How does a protein get a grip on a surface that is part oil and part polar? That is the problem at this site on a DUF192 domain-containing protein from Bacillales. Aromatic and aliphatic side chains lie alongside charged groups and loop backbone, and a binder has to cover the greasy parts without stranding polar atoms that would otherwise bond to water.

Here is the target: MEISLPFEIKVADSYWARLKGLLFYKKPFTDEGLLITRCKSVHMFFMRFPIDVVFLDHSNKVVRAIPNLKPWKVVPPIPNADSALELPIGTIVKNHITEGDTIKL

And here is our starting nanobody: EVQLVESGGGLVQPGGSLRLSCTASGMIPDNYFMGWYRQAPGNQRELAATISSDGLTYYADSVKGRFTISRDKNTVYLQMNSLKPEDTAVYYCHLLLVLNGRDYRMYWGQGTQVTVSS

Here is the predicted structure of the unmutated complex.
Amino acid sequence: MEISLPFEIKVADSYWARLKGLLFYKKPFTDEGLLITRCKSVHMFFMRFPIDVVFLDHSNKVVRAIPNLKPWKVVPPIPNADSALELPIGTIVKNHITEGDTIKL
Amino acid sequence: EVQLVESGGGLVQPGGSLRLSCTASGMIPDNYFMGWYRQAPGNQRELAATISSDGLTYYADSVKGRFTISRDKNTVYLQMNSLKPEDTAVYYCHLLLVLNGRDYRMYWGQGTQVTVSS
Repeated sequence: MEISLPFEIKVADSYWARLKGLLFYKKPFTDEGLLITRCKSVHMFFMRFPIDVVFLDHSNKVVRAIPNLKPWKVVPPIPNADSALELPIGTIVKNHITEGDTIKL
Repeated sequence: EVQLVESGGGLVQPGGSLRLSCTASGMIPDNYFMGWYRQAPGNQRELAATISSDGLTYYADSVKGRFTISRDKNTVYLQMNSLKPEDTAVYYCHLLLVLNGRDYRMYWGQGTQVTVSS
């Protein structure tokens, strides 16, 4: 299925934007997401709040959906992932995001 | 290629102290964390303490106030004071290299047994 999210997705596609990610966010975000390009894994070191993470292949098809990823956790490299979509907690459940769905970006 | 060489550990009575050390060899980029995970029998491996290349520290609630992590160049030290039987575990040195934002690479030491028992 194709899923449209009800908020803006910002893109981190430069070296500095990808390096920063959400590290400057001090409070949970609610009305936006962050797409980190060229990303197969995530670490939550220094994160201050949990998030949902959706890994996408080169066609924006969901290859892994991880709800409620807590600070100081890591996700090892996901096969076939090309980007990581960082979302407000609860987004995966509310939008019924599952592997094989395509995210409209 | 990064290799981690651990030392320390052993058997200690409750209330005692131990100091762990871990030295990273090889080419270490600037953005990393080094520290310790621990794994008690029957449990998943959990982060106990870590320190960034910039000196920022993290402690799990279960060890906060009793453990102190520090770094000198490529060597990290974990001073473990007021040890409790609950601290009994295999302690694994870790090095997490920060790649491409949230992307990372993890290296593990061989593991060091810490046993707190009377």

Numbering runs sequentially along each chain, with no antibody scheme. Every structure and every verdict that follows comes from computation, and none from a binding measurement.

At the outset, the nanobody's CDR1, CDR2 and framework meet the target's F45, F46 and W72, while CDR3 runs along the target loop around S41 and H43. Each mutant is made from, and compared with, the best design so far, which we will call the parent sequence.

## F33L and L96I

We begin with F33L in CDR1 and L96I in CDR3, and predicted binding is weaker. In the parent sequence, F33 rests against the target's F45 and F46, and L96 against its H43 and F45. The mutant cannot be placed reliably. Both replacements stay hydrophobic, so shape may matter here, though we cannot say which change is responsible.

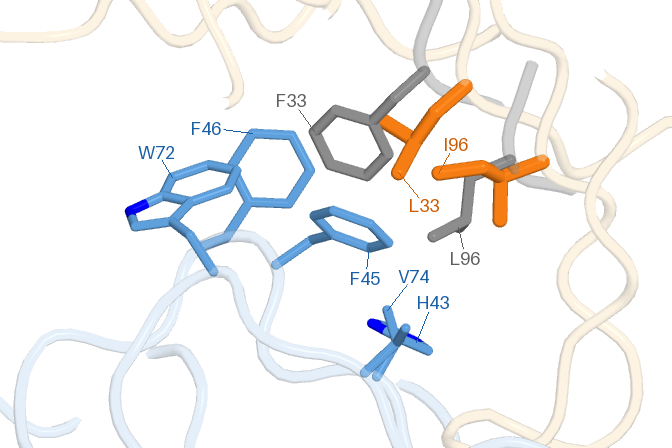
F33L and L96I near target H43, F45 and F46, with old side chains in gray, new ones in orange and target residues in blue. The close-ups each come from a single predicted structure, whose polar contacts are dashed; a bond that most other predictions lack is treated as absent in the text.

## L56I

With L56I in CDR2, computed binding is about the same. Isoleucine touches the target's F46 just as leucine does, so this contact appears to tolerate a shifted branch point.

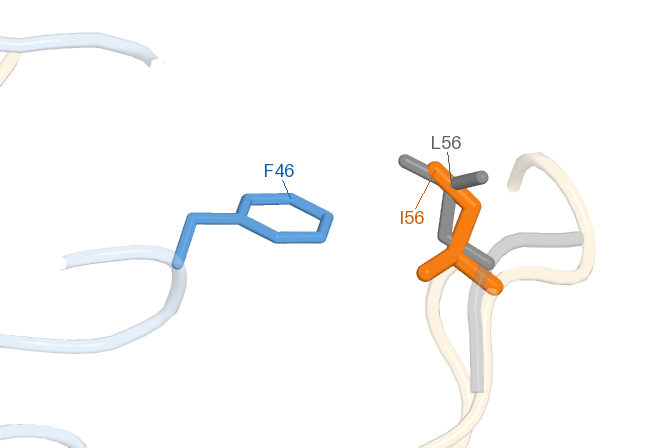
L56I beside target F46.

## T50A and L96P

Pairing T50A in CDR2 with L96P is predicted to destabilize the complex greatly. Both original residues lean on the target's F45, and no dependable arrangement emerges for the mutant. Alanine offers less surface, while proline removes a backbone NH and restricts the chain. Either could be costly.

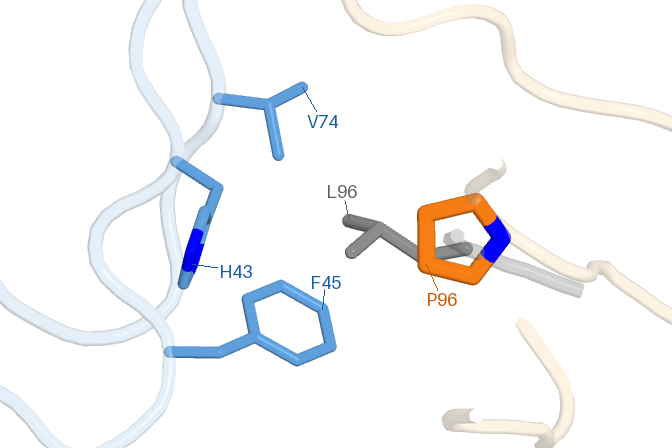
L96P overlaid on the parent complex, near target H43, F45 and V74.

## R102W

R102W, in CDR3, makes a far poorer predicted binder. Look at what the arginine does: it lies against the target's L22, L23, I36, V42 and M47, forms a salt bridge with E86, and hydrogen-bonds backbone to backbone with H43. The mutant's placement is uncertain, but tryptophan has neither the positive charge nor the slender, flexible stem that seem to suit this spot.

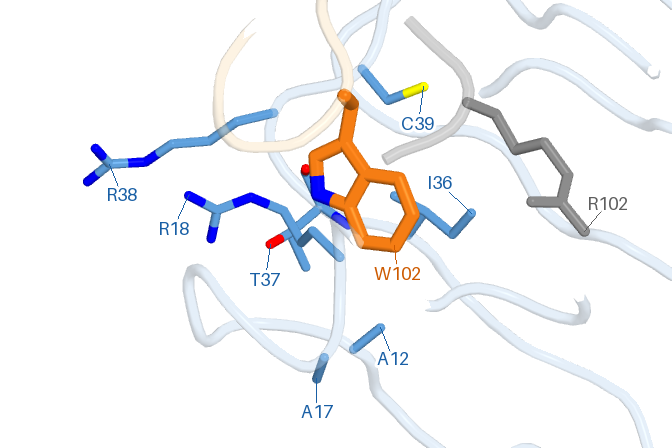
R102W overlaid on the parent complex, with target R18, I36, T37 and R38.

## R102Y and Y104L

When R102Y comes together with Y104L, also in CDR3, computed binding goes down sharply. Tyrosine cannot replace the salt bridge to target E86. The original Y104, meanwhile, lies across the target's S41, V42, H43 and V74 through P76, with hydrogen bonds to S41 and the V75 backbone. We have no trustworthy structure of the mutant and cannot divide the blame.

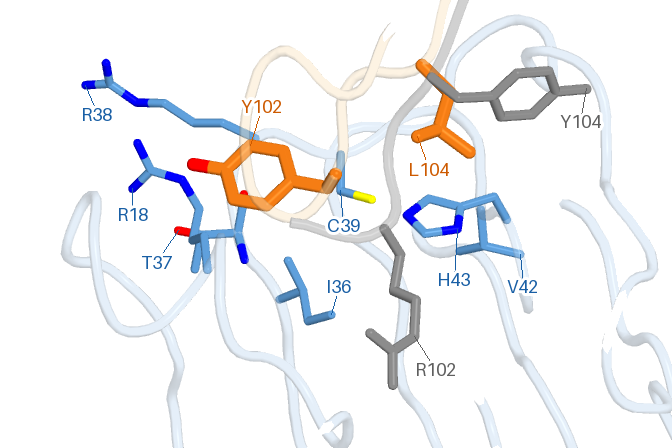
R102Y and Y104L overlaid on the parent complex, near target I36, V42 and H43.

## D30F

D30F, in CDR1, leaves predicted binding essentially unchanged. Neither residue makes lasting contact with the target. A large hydrophobic group presumably earns nothing when it has no partner within reach.

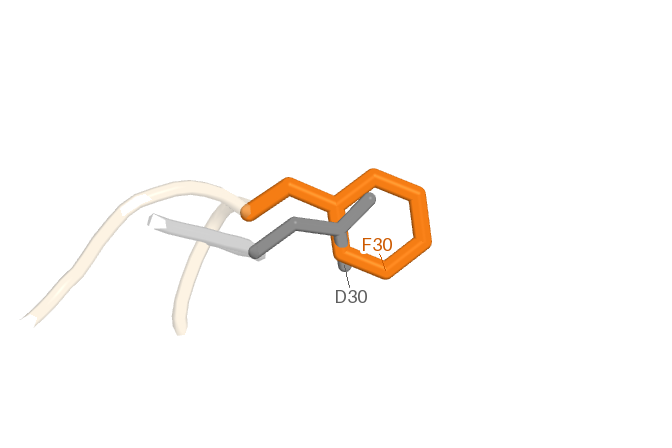
D30F, with no target residue close enough to draw.

## D103H and Y104I

Next come D103H and Y104I, neighbors in CDR3, and predicted binding is much weaker. The parent's D103 hydrogen-bonds to target S41, which Y104 also holds. Histidine changes the size and charge of one partner, and isoleucine removes the ring and hydroxyl of the other. Their separate effects are unknown, as is the mutant's fit.

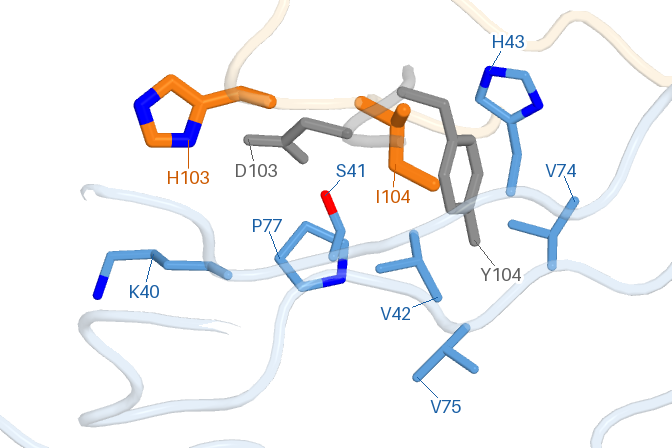
D103H and Y104I near target S41, V42, H43 and V75.

## Y58M

Y58M, in CDR2, is predicted to weaken binding. The tyrosine sits against the target's W72, and with methionine the complex is no longer well defined. A plausible reading is that a flat ring suits tryptophan better than a flexible chain does.

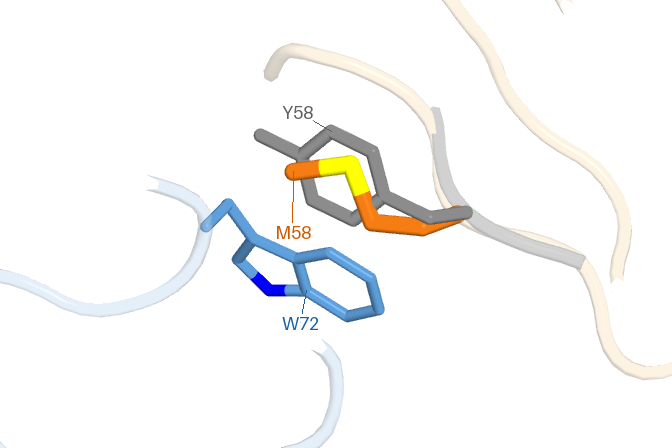
Y58M beside target W72.

## T50M and Y104Q

The mutant carrying T50M and Y104Q is a much poorer predicted binder. Methionine may crowd the place where T50 meets target F45, and glutamine lacks the broad face that Y104 presents to the target's V42, H43 and V74. No convincing complex is available to separate these possibilities.

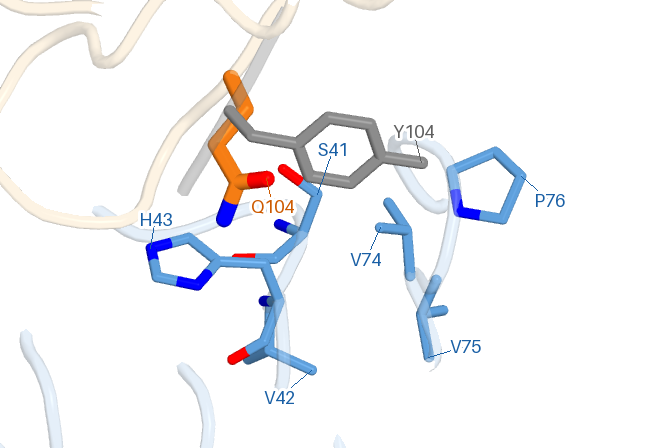
Y104Q near target S41, V42, H43, V74 and V75.

## G101R and Y104A

G101R with Y104A, both in CDR3, is predicted to weaken binding severely. The backbone of G101 hydrogen-bonds to the target's R18 and H43, so arginine would bring positive charge near another arginine. But alanine also strips away nearly all of Y104's side chain. With the mutant's position unresolved, we learn little about position 101 itself.

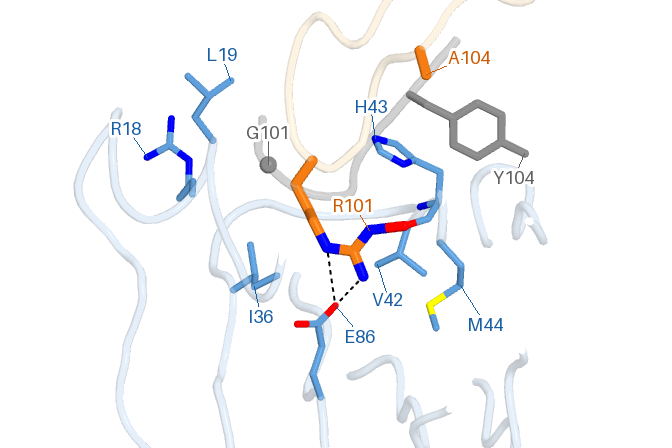
G101R and Y104A near target R18, I36, H43 and E86.

## H94K and L96V

For H94K and L96V in CDR3, computed binding goes down steeply. H94 and L96 both help enclose the target's F45. Lysine could put a charge against that nonpolar ring, and valine shortens the reach toward it. These are only inferences, since the mutant finds no clear way to sit.

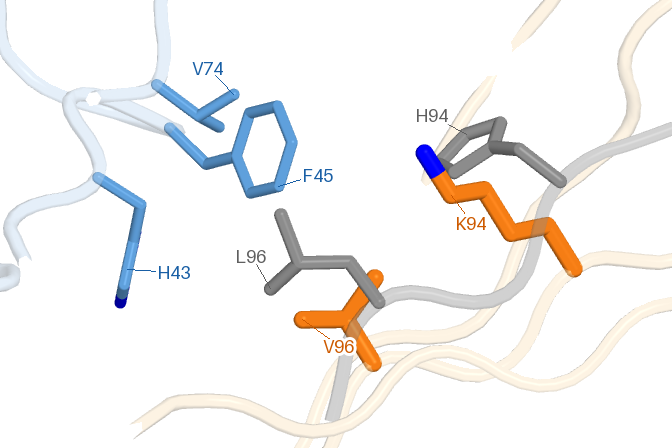
H94K and L96V near target H43, F45 and V74.

## D103P

D103P alone is predicted to destabilize the complex substantially. Proline has no side-chain group to keep the hydrogen bond to target S41. It may also distort the backbone between the nanobody's R102 and Y104, both closely engaged with the target, although the mutant's structure is too uncertain to show this.

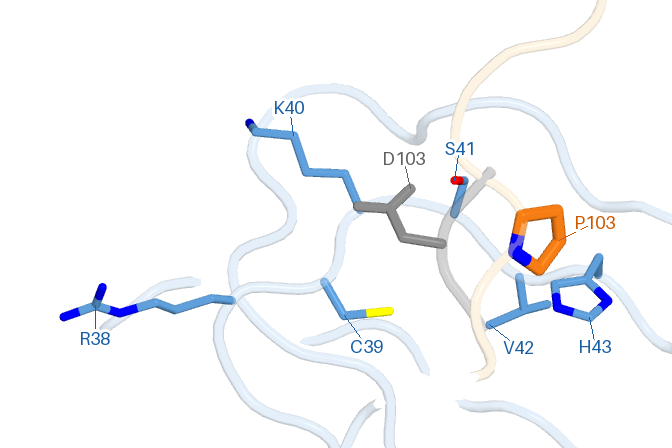
D103P overlaid on the parent complex, beside target R38 through H43.

## G101Y

With G101Y, predicted binding is far stronger. The new ring settles against L34 and I36 on a target strand. There is a price: glycine's backbone hydrogen bonds to target R18 and H43 disappear, and the nanobody's N100 lets go of target R18 and the R38 backbone. The likely explanation is that covering this hydrophobic surface is worth more than those polar contacts. This mutant becomes the parent sequence.

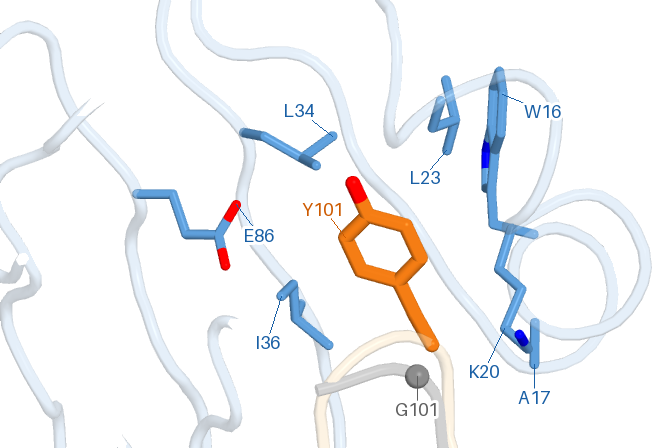
G101Y among target W16, L34, I36 and E86.

## Y58H

On this new parent, Y58H leaves computed binding roughly level. Histidine keeps the contact with target W72. Set beside the methionine result, that suggests a ring is what counts, and a smaller one will do. The parent keeps its tyrosine.

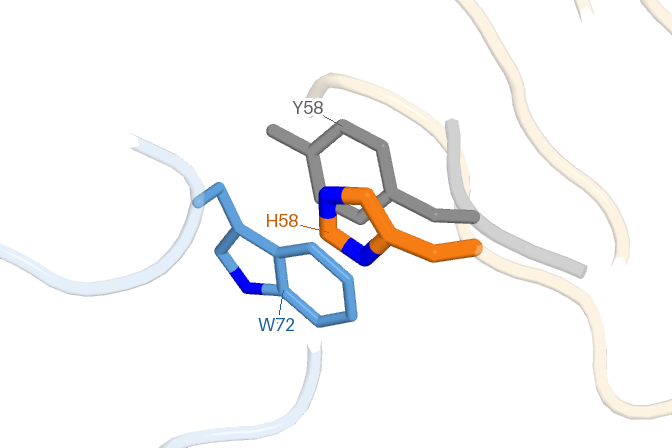
Y58H beside target W72.

## N100R

N100R, in CDR3, is neither a clearly better nor a clearly poorer predicted binder. Arginine retains the hydrogen bond to the target's T37 backbone and adds bonds to the backbone of A12 and R38, while the nanobody's F33 and T50 now touch target W72. However, the new charge sits close to target R18 and R38, and the backbone of Y104 loses its bond to target S41. Gains and penalties may cancel, and the change is not kept.

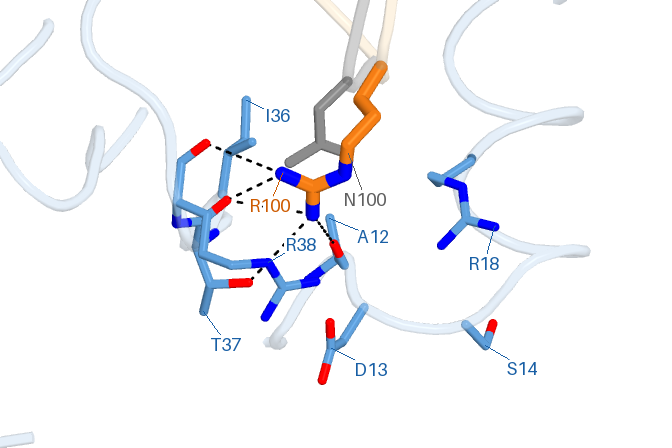
N100R near target A12, R18, T37 and R38.

## L96F

Under L96F, predicted binding is much weaker. Leucine fits against the target's H43 and F45, whereas the phenylalanine mutant yields no credible complex. The ring may simply be too bulky. Isoleucine, proline and valine also accompanied losses here, but this change isolates the position and points to a need for leucine's shape.

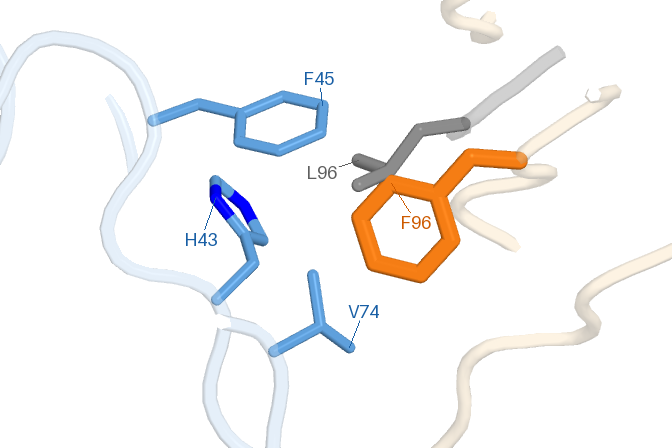
L96F near target H43, F45 and V74.

## Y104Q

Y104Q on its own is predicted to weaken binding greatly. Tyrosine covers the target's S41, V42, H43, V74 and V75, and hydrogen-bonds to the V75 backbone. Glutamine can form hydrogen bonds too, yet the mutant has no settled placement. Since the earlier mutants with leucine, isoleucine or alanine here also fared badly, the combination of ring and hydroxyl probably matters.

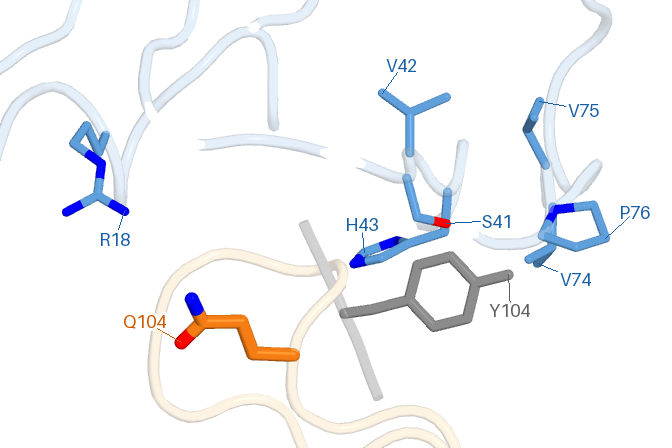
Y104Q near target S41, V42, H43, V74 and V75.

## Y58H and D103N

Now Y58H returns with D103N, and computed binding goes up. H58 still meets target W72. Like the parent's aspartate, N103 touches target C39 and hydrogen-bonds to S41, but it trades a bond to the S41 backbone for one to the R38 backbone. The nanobody's Y101 also gains contact with target E86.

Because Y58H alone made little difference, D103N is the likelier source, though it is not tested by itself. Asparagine keeps aspartate's compact shape and can donate a hydrogen bond, which may suit the target's backbone here. Both changes are carried forward.

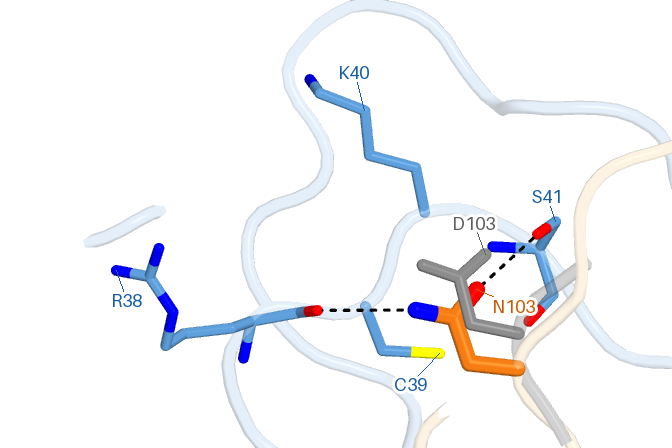
D103N beside target R38, C39, K40 and S41.

## What the predictions favor

That mutant is the best design overall. It carries Y58H, G101Y and D103N, its interface is modelled with confidence, and it is a far better predicted binder than the starting nanobody.

Here is its sequence: EVQLVESGGGLVQPGGSLRLSCTASGMIPDNYFMGWYRQAPGNQRELAATISSDGLTHYADSVKGRFTISRDKNTVYLQMNSLKPEDTAVYYCHLLLVLNYRNYRMYWGQGTQVTVSS

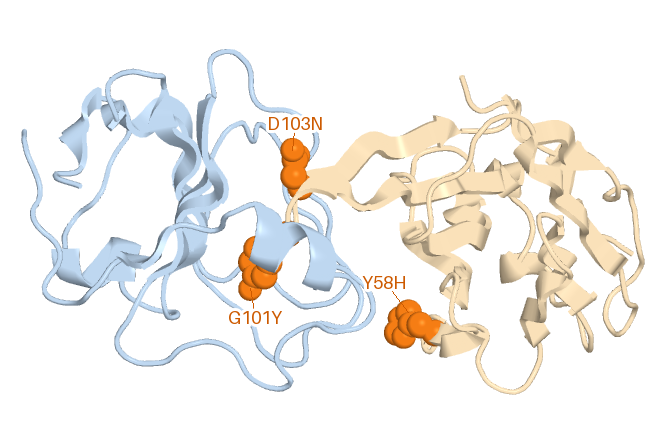
The whole final complex, with the target in pale blue, the binder in pale orange and side chains that differ from the start as orange spheres.

So what does this target want? Above all, the predictions favor a CDR3 that matches its mixed chemistry residue by residue. Tyrosine at 101 covers the target's W16, L34 and I36. Arginine at 102 lies along nonpolar side chains and pairs with target E86. A compact amide at 103 bonds to target R38 and S41, and tyrosine at 104 spans the target's V42, H43, V74 and V75.

Around the target's F45 and F46, they favor leucine at binder position 96 and, less certainly, keeping F33, T50 and H94, which are changed only in pairs. Position 56 accepts leucine or isoleucine, and position 58 prefers a ring against target W72.

The things to avoid are an aromatic at 96 or 102, proline at 103, methionine at 58 and any loss of the tyrosine at 104. Extra positive charge at 100 brings no predicted benefit, and neither does hydrophobic bulk at 30, where the target is out of reach.